Variants of a minibinder against toxin RelE

The target is toxin RelE from Prolixibacteraceae: MNDVFLLDSFKHDAKRLIKKYRSLKHELEAFISETESKGAQGVALGGGLFKARLAVRSKGKGKSGGMRIVSYQEIILASENNVIYLVAIYDKSEVSSIDSKHINQILKNFGAR

The starting binder is: LDREYTAEELIAMQEEVIAKGERGEITQADIELGFEILRRLNKISLALVIRAAEHNFADDSPADRHINYLLSRMQDVYKAFFAILFAIQAQQ

The two are predicted to dock like this:
Amino acid sequence: MNDVFLLDSFKHDAKRLIKKYRSLKHELEAFISETESKGAQGVALGGGLFKARLAVRSKGKGKSGGMRIVSYQEIILASENNVIYLVAIYDKSEVSSIDSKHINQILKNFGAR
Amino acid sequence: LDREYTAEELIAMQEEVIAKGERGEITQADIELGFEILRRLNKISLALVIRAAEHNFADDSPADRHINYLLSRMQDVYKAFFAILFAIQAQQ
Repeated sequence: MNDVFLLDSFKHDAKRLIKKYRSLKHELEAFISETESKGAQGVALGGGLFKARLAVRSKGKGKSGGMRIVSYQEIILASENNVIYLVAIYDKSEVSSIDSKHINQILKNFGAR
Repeated sequence: LDREYTAEELIAMQEEVIAKGERGEITQADIELGFEILRRLNKISLALVIRAAEHNFADDSPADRHINYLLSRMQDVYKAFFAILFAIQAQQ
């Protein structure tokens, strides 16, 4: 099992996107559940970071044109589970790529880096 | 944990775990409790985000301010708890 925690940065992004795409809450719940069972999803970016694609039905663009979730896997020796932070979510149609300096600042502010 | 707890109750319970960690009195049972509290808080935080989005609360409304207050308190106890765990790891 994996413990999945949503950082404030992720929650603020998610609030805005759920307002825009009404189905997103369901896709997020499923994504979190799958991450709990299978671990960090998507392409490893290095340094414990992962970028996953998320298909959102209310966008109507299919899976490849959906959203991206950035997660961070942390190793905590006192924990029996892996710890995975959800750091950011973004709409690919609004942002072509996420700035790695922004992601690193979020993690540094949280105390993970 | 033997029942459902409110977000405020869970935050207060986690602050007690954090205080033990800051005093160097934290046990493995306390660490396990701390993780269980955070798992419950994380589910509540998601529910709050979804509720705020679906009801389209106006910025700075009483409901929006209350939700943002709780989310901020949750983030604070997340940070403090993990900081304690990292400090323990560094000493080993």

Every structure and every change in binding described here is a computed prediction, with no measurement behind it.

We begin with the mutation F82L. In the binder's third helix, Phe82 rests against the target's Phe5, Ile76, Val83, Tyr85 and Phe110. The variant scores about level with the start, which remains our working design, the one each step is built on and compared with. Leucine reaches only Tyr85 and Phe110 of that cluster. A smaller hydrophobic side chain apparently suffices, although the contacts do not explain why losing the others costs so little.

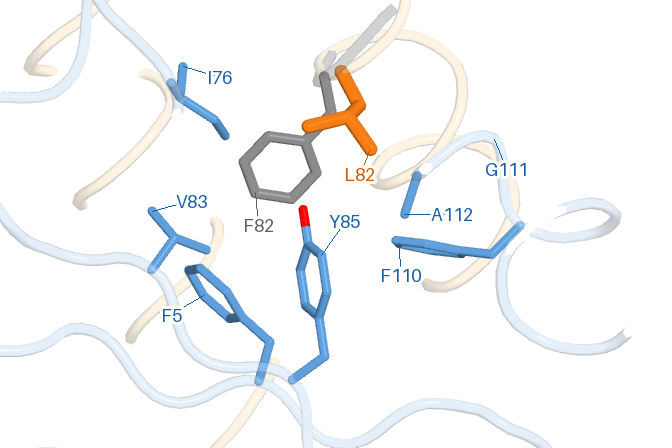
F82L, with the old side chain in gray, the new one in orange, and target residues including Phe5, Ile76, Tyr85 and Phe110 in blue. The close-ups each come from a single predicted structure, whose polar contacts are dashed; the description keeps to bonds found in a majority of the models.

Next comes A53L, in the binder's second helix, where Ala53 lies against the target's Lys15 and Ile18. The result is a large predicted loss. Leucine touches the same residues, but the binder's Ala52 comes away from Lys15, and its Glu54 stops leaning on the target's Lys25. The likely reason is that the extra bulk holds this stretch of helix off the surface. We keep alanine.

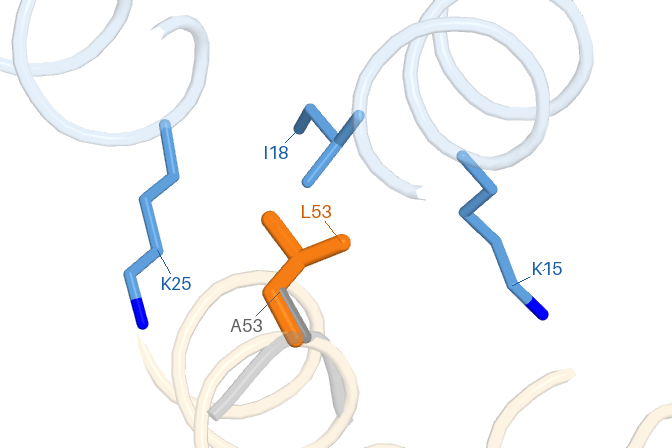
A53L near target Lys15, Ile18 and Lys25, with the old binder laid onto the new pose.

Now we pair A53G with Q75H. Ala53 has the contacts we just saw, while the binder's Gln75 hydrogen-bonds to the backbone of target Asp8 and touches both Asp8 and Phe110. Predicted binding hardly moves, and neither mutation is kept. Glycine only grazes the target, and histidine retains both neighbors without the hydrogen bond. New contacts elsewhere, including a hydrogen bond from binder Asn68 to target Lys15, may make up the difference.

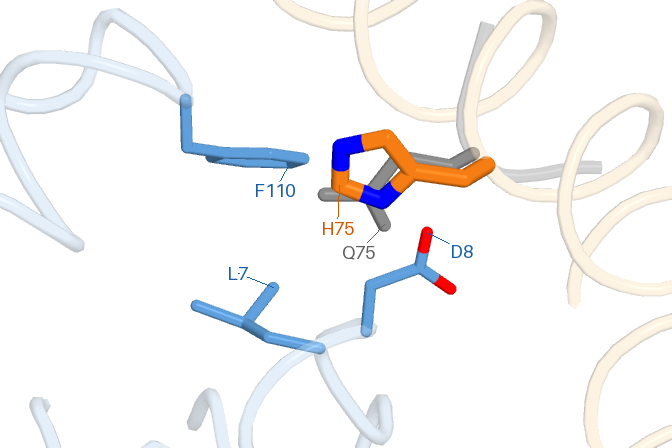
Q75H beside the target's Leu7, Asp8 and Phe110.

The next step combines N42R and D64G. The binder's Asn42 hydrogen-bonds to the backbone of target Val4 and Leu6 and touches Phe5, and its Asp64 forms a salt bridge with target Lys15. This variant scores above the working design and replaces it. Arg42 keeps the bond to Val4, lies along Phe5 and Leu6, and reaches the target's Glu36 for a salt bridge. Gly64 makes no lasting contact, but binder Asp59 takes over the pairing with Lys15, and binder Tyr78 meets Phe5. Arginine plausibly suits a site with hydrophobic residues along its stem and an acid at its tip, though we cannot divide the credit between the mutations.

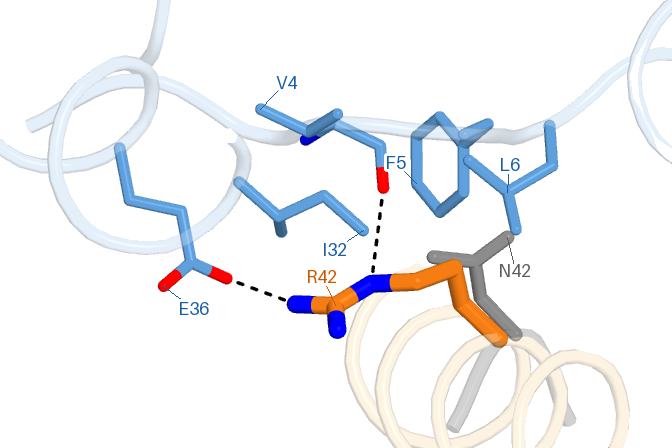
N42R among the target's Val4, Phe5, Leu6, Ile32 and Glu36.

With Arg42 and Gly64 in place, we try A52Q and N56D. The binder's Ala52 only brushes target Lys15 and Lys19, and Asn56, in a binder loop, brushes Lys19. The score is essentially unchanged, so we leave both mutations behind. Gln52 does settle against Lys15, and Asp56 forms a salt bridge with Lys19. Perhaps contacts with these flexible lysines repay little more than the cost of displacing water.

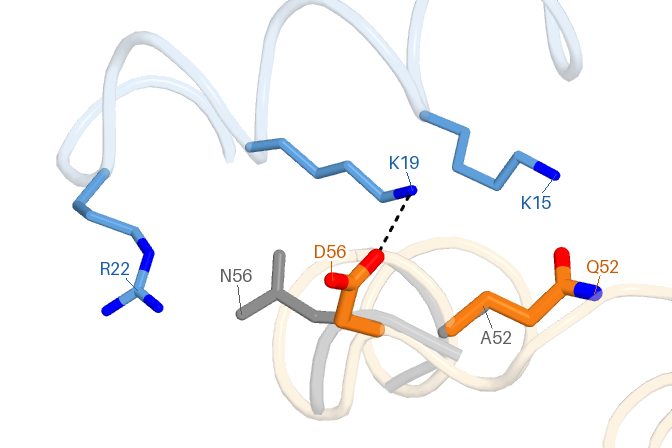
A52Q and N56D with the target's Lys15, Lys19 and Arg22.

Then we take R39H together with R42N. The binder's Arg39 lies against target Asp3 in a salt bridge, and Arg42 has its own bridge to Glu36, along with its hold on Val4, Phe5 and Leu6. Predicted binding is far weaker. His39 scarcely reaches the target, and Asn42 returns to its earlier backbone bonds. Both salt bridges are gone, which suggests that positive charge facing these acids matters, without telling us which bridge matters more. The arginines stay.

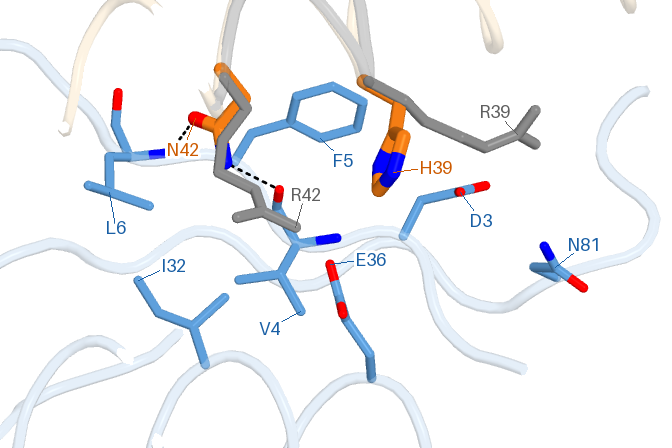
R42N and R39H with target residues including Asp3, Val4, Phe5, Leu6 and Glu36.

Close by in the second helix is L38Y, at a leucine that touches the target's Phe5. The variant scores far below the working design. Tyrosine still touches Phe5 and even adds a hydrogen bond to the backbone of target Val4, but the binder's Arg42 loses its own contact with Phe5. The larger ring probably crowds its neighbor, at a price the new bond cannot cover.

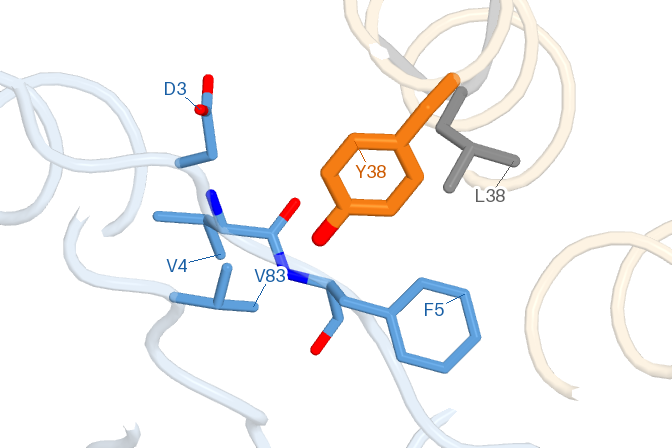
L38Y beside the target's Asp3, Val4, Phe5 and Val83.

Our next pair is I31Y and F86N. The binder's Ile31 sits against Ala78 in a target loop, and its Phe86 covers target Glu74 and Ile76. This one is expected to be a weaker binder. Tyr31 meets target Ser79 instead, Asn86 hardly reaches its neighbors, and binder Phe82 loses target Phe110. A close approach between like charges, binder Glu32 and target Glu80, also disappears. Thinner hydrophobic contact may outweigh that relief, but either mutation could be responsible.

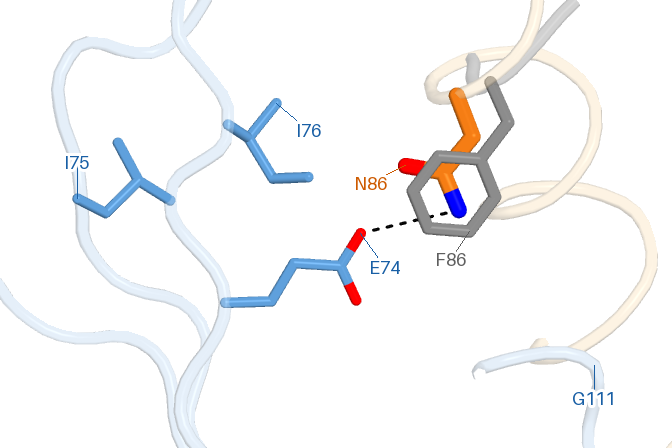
F86N with the target's Glu74, Ile75, Ile76 and Gly111.

S45K changes a serine in the second helix that makes only glancing contact with target Leu6 and Lys11. Here we get a large predicted loss. The variant cannot be placed reliably on the target, so we have no new contacts to interpret. One possibility is that a long, positive side chain finds too little room and is repelled by Lys11.

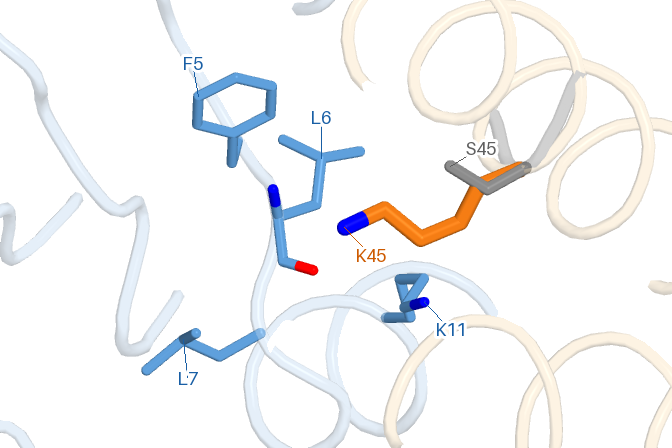
S45K laid onto the earlier design's pose, near target Phe5, Leu6, Leu7 and Lys11.

Now consider V49A with F86V. The binder's Val49 nestles among Lys11, Ala14 and Lys15 on a target helix, while Phe86 again starts on target Glu74 and Ile76. By the score, the variant is far inferior. Ala49 keeps only Lys15, Val86 has no stable partner, and binder Phe82 slips off target Phe110, although binder Asn68 gains a hydrogen bond to Lys15. Shrinking both side chains probably leaves separate patches underfilled, and we cannot say which costs more.

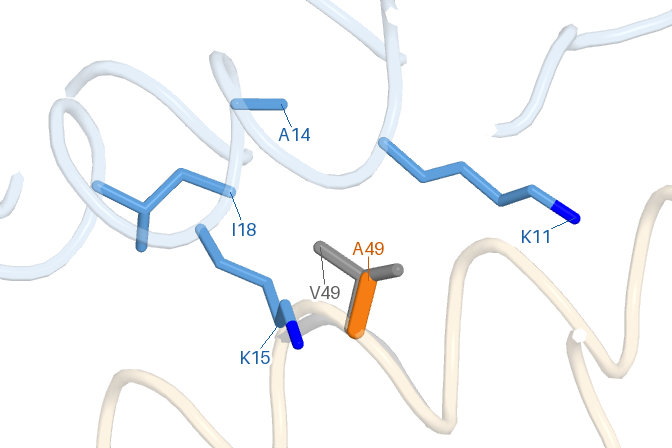
V49A facing the target's Lys11, Ala14, Lys15 and Ile18.

We move to A53Q and L71Y. The binder's Ala53 fits against target Lys15 and Ile18, and Leu71, in the third helix, lightly touches target Asp8 and Lys11. The pair scores far below the working design, and the modelled complex is too uncertain to read. Crowding at position 53 would agree with what leucine did there, but the tyrosine may contribute too.

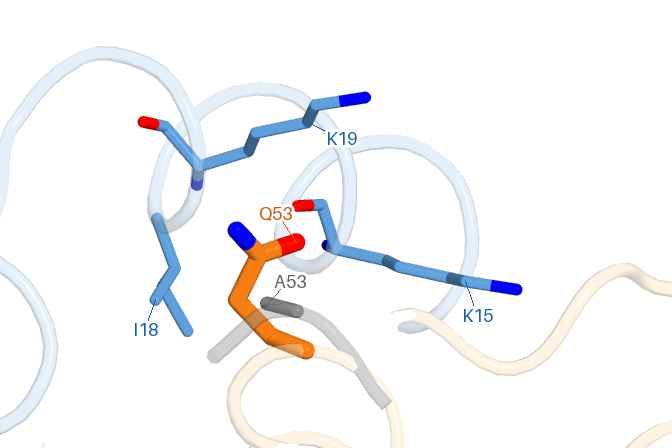
A53Q with the target's Lys15, Ile18 and Lys19.

Near the end of the third helix, we make Q89L. Gln89 touches the target's Leu77 and hydrogen-bonds to its backbone. Predicted binding is weaker. Leucine preserves the touch but has no polar group for the bond, and the binder's Phe82 and Leu85 lose target Phe110 and Ile76, respectively. The glutamine may pin this end of the helix so that its hydrophobic neighbors stay seated.

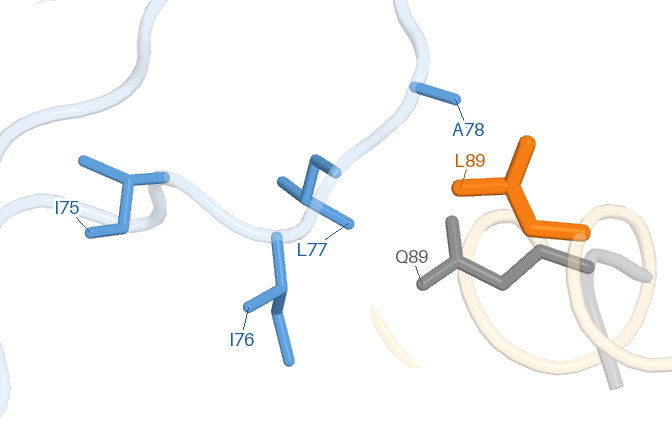
Q89L along the target's Ile75, Ile76, Leu77 and Ala78.

The next mutation is E32S, in the second helix, where Glu32 sits near the target's similarly charged Glu80. The outcome is roughly a tie, and the working design stands. Serine replaces the repulsion with a hydrogen bond to Glu80. That looks like better chemistry, so the flat result suggests that water may already screen these charges.

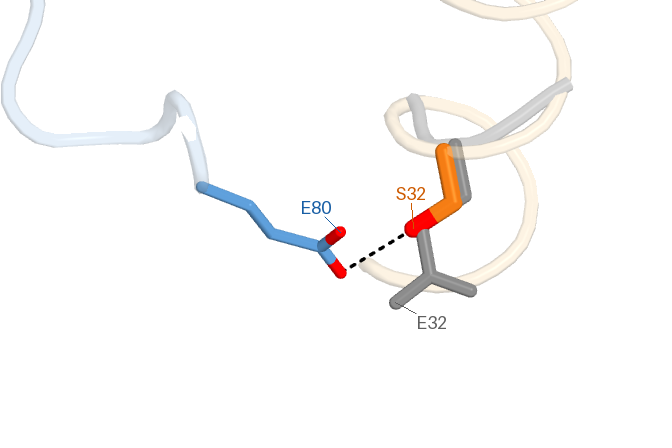
E32S opposite the target's Glu80.

With F82Y we add a hydroxyl to the binder ring that contacts target Phe5, Ile76, Val83, Tyr85 and Phe110. The variant is expected to be a much weaker binder. Tyrosine hydrogen-bonds to target Glu74 and keeps Ile76 and Tyr85, but gives up Phe5, Val83 and Phe110. Farther off, binder Arg42 loses its bond to the backbone of target Val4. Since leucine shed contacts here without penalty, the likelier culprit is the hydroxyl, which may pull the ring toward a polar partner and disturb the wider fit.

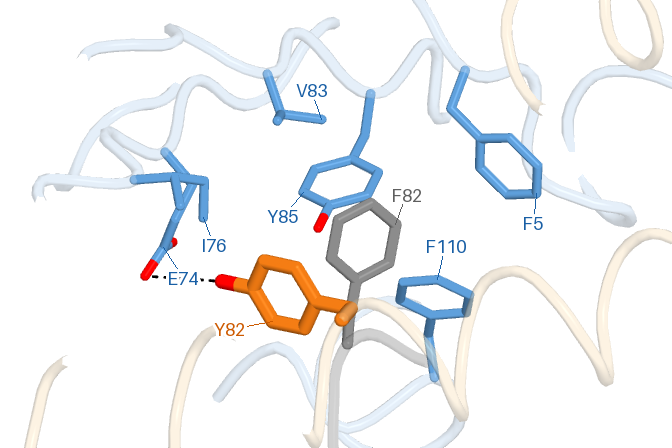
F82Y among the target's Phe5, Glu74, Ile76, Val83, Tyr85 and Phe110.

A53W takes us back to the alanine facing target Lys15 and Ile18. The predicted loss is large. Tryptophan reaches Ile18 and the target's Leu28, and the whole binder shifts, separating its Phe35 from target Ser79 and loosening its Arg39 against target Asp3. As with leucine, bulk here seems to act as a wedge, this time with effects several helical turns away.

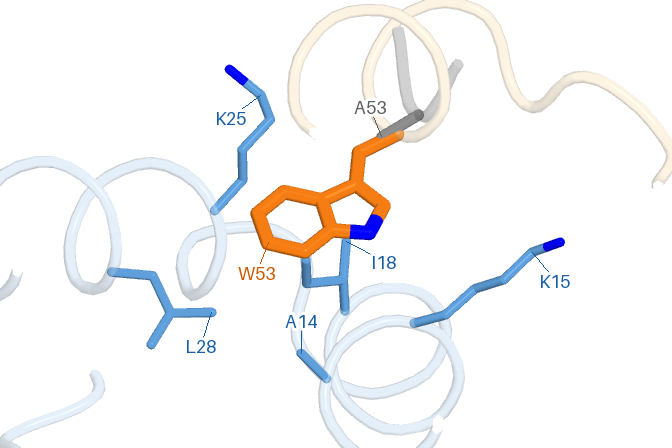
A53W near target Ala14, Lys15, Ile18, Lys25 and Leu28, with the old binder laid onto the new pose.

E32G removes the binder's acidic side chain next to target Glu80. It scores about the same as the working design and is not carried forward. Glycine makes no persistent contact with the target. Taken with the serine result, this suggests that the interface depends little on position 32.

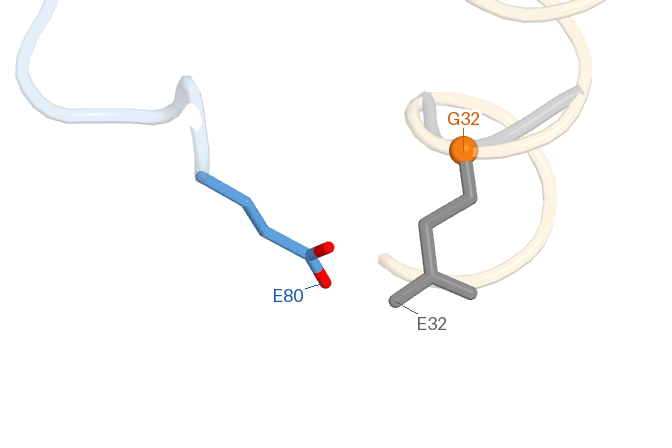
E32G opposite the target's Glu80.

Now we make F86R, replacing the binder ring that lies over target Glu74 and Ile76. This is a predicted gain, and Arg86 joins Arg42 and Gly64 in the working design. The arginine forms a salt bridge with Glu74, hydrogen-bonds to the backbone of target Gly111 and touches Ala112, while binder Gln75 loses contact with target Phe110. Length and charge together probably explain it: the short asparagine and valine, each tried alongside another mutation, made little or no contact here.

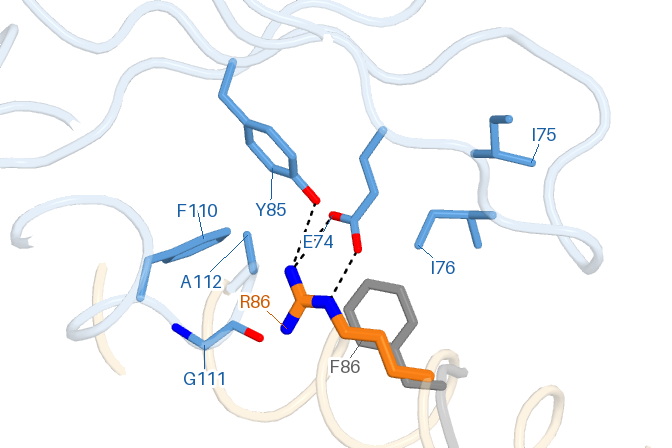
F86R with target residues including Glu74, Ile76, Gly111 and Ala112.

On that background we combine K79N and F82I. The binder's Lys79 hydrogen-bonds to the backbone of target Asn109 and leans on Phe110, and Phe82 occupies its hydrophobic cluster. The variant is inferior by the score. Asn79 keeps Phe110 but loses the bond, and Ile82 touches only target Ile76. Elsewhere, binder Tyr78 gains target Tyr85 and Arg86 bonds to the Phe110 backbone, while binder Val49 loses target Ala14. The missing bond to Asn109, a poor fit of isoleucine's branched shape, or both could account for the result.

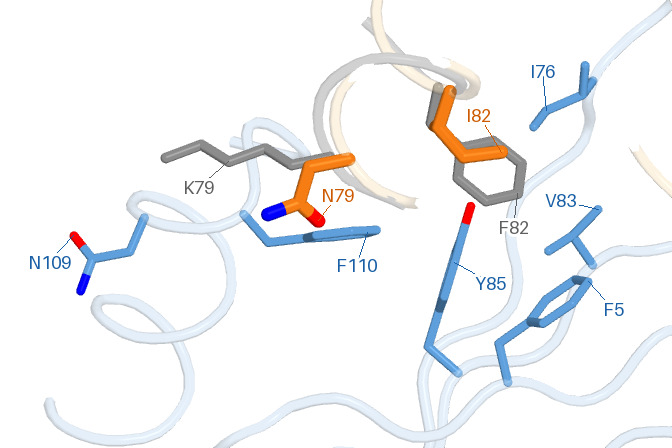
F82I and K79N with the target's Phe5, Ile76, Val83, Tyr85, Asn109 and Phe110.

Q75K changes the binder glutamine that now touches target Asp8 and hydrogen-bonds to its backbone. Predicted binding is much the same, so glutamine stays. Lysine remains against Asp8 without the bond, binder Arg86 adds contact with target Gly111, and binder Tyr78 loses target Phe110. As the histidine variant hinted, this particular backbone bond appears dispensable.

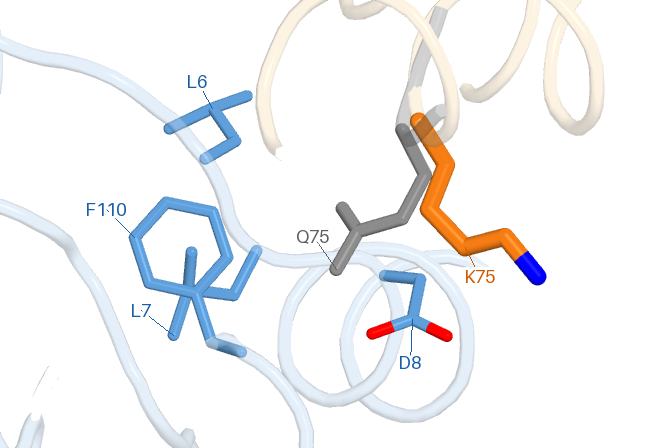
Q75K beside the target's Leu6, Leu7, Asp8 and Phe110.

The best design overall therefore carries N42R, D64G and F86R. It scores far above the start, and its interface is modelled with confidence.

Its sequence is: LDREYTAEELIAMQEEVIAKGERGEITQADIELGFEILRRLRKISLALVIRAAEHNFADDSPAGRHINYLLSRMQDVYKAFFAILRAIQAQQ

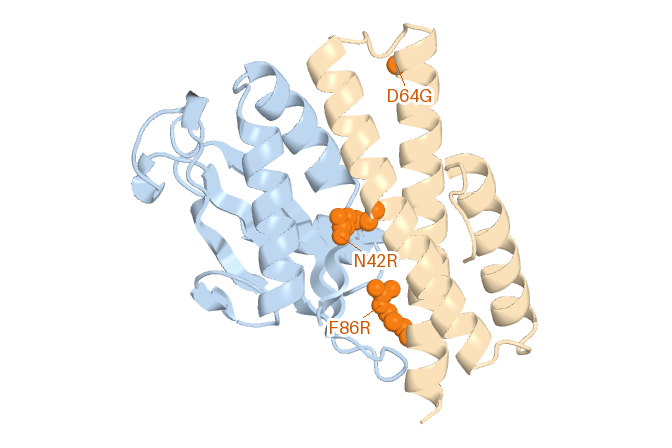
The final complex, with the target in pale blue, the binder in pale orange, and the changes N42R, D64G and F86R as orange spheres.

So what does this target want? The predictions favor long, positive side chains facing its acids: binder Arg39 at Asp3, Arg42 at Glu36 and Arg86 at Glu74, although only the last was tested alone. They also favor keeping the binder's Gln89, and possibly Lys79, for hydrogen bonds to the target backbone. Binder Glu54 and Asp59 pair with target Lys25 and Lys15 in the final model, but a further bridge to Lys19 brings no clear gain, nor do the changes at binder positions 32 and 75.

For hydrophobic contact, the predictions favor phenylalanine at binder position 82, with leucine a comparable option, against the target cluster around Tyr85 and Phe110. They favor Leu38 against target Phe5, and probably Val49 against the target helix bearing Ala14. Binder position 53 does best when small. The things to avoid are bulk at 53, lysine in place of Ser45, and tyrosine at 38 or 82, where a new hydrogen bond comes with lost contacts and much weaker predicted binding.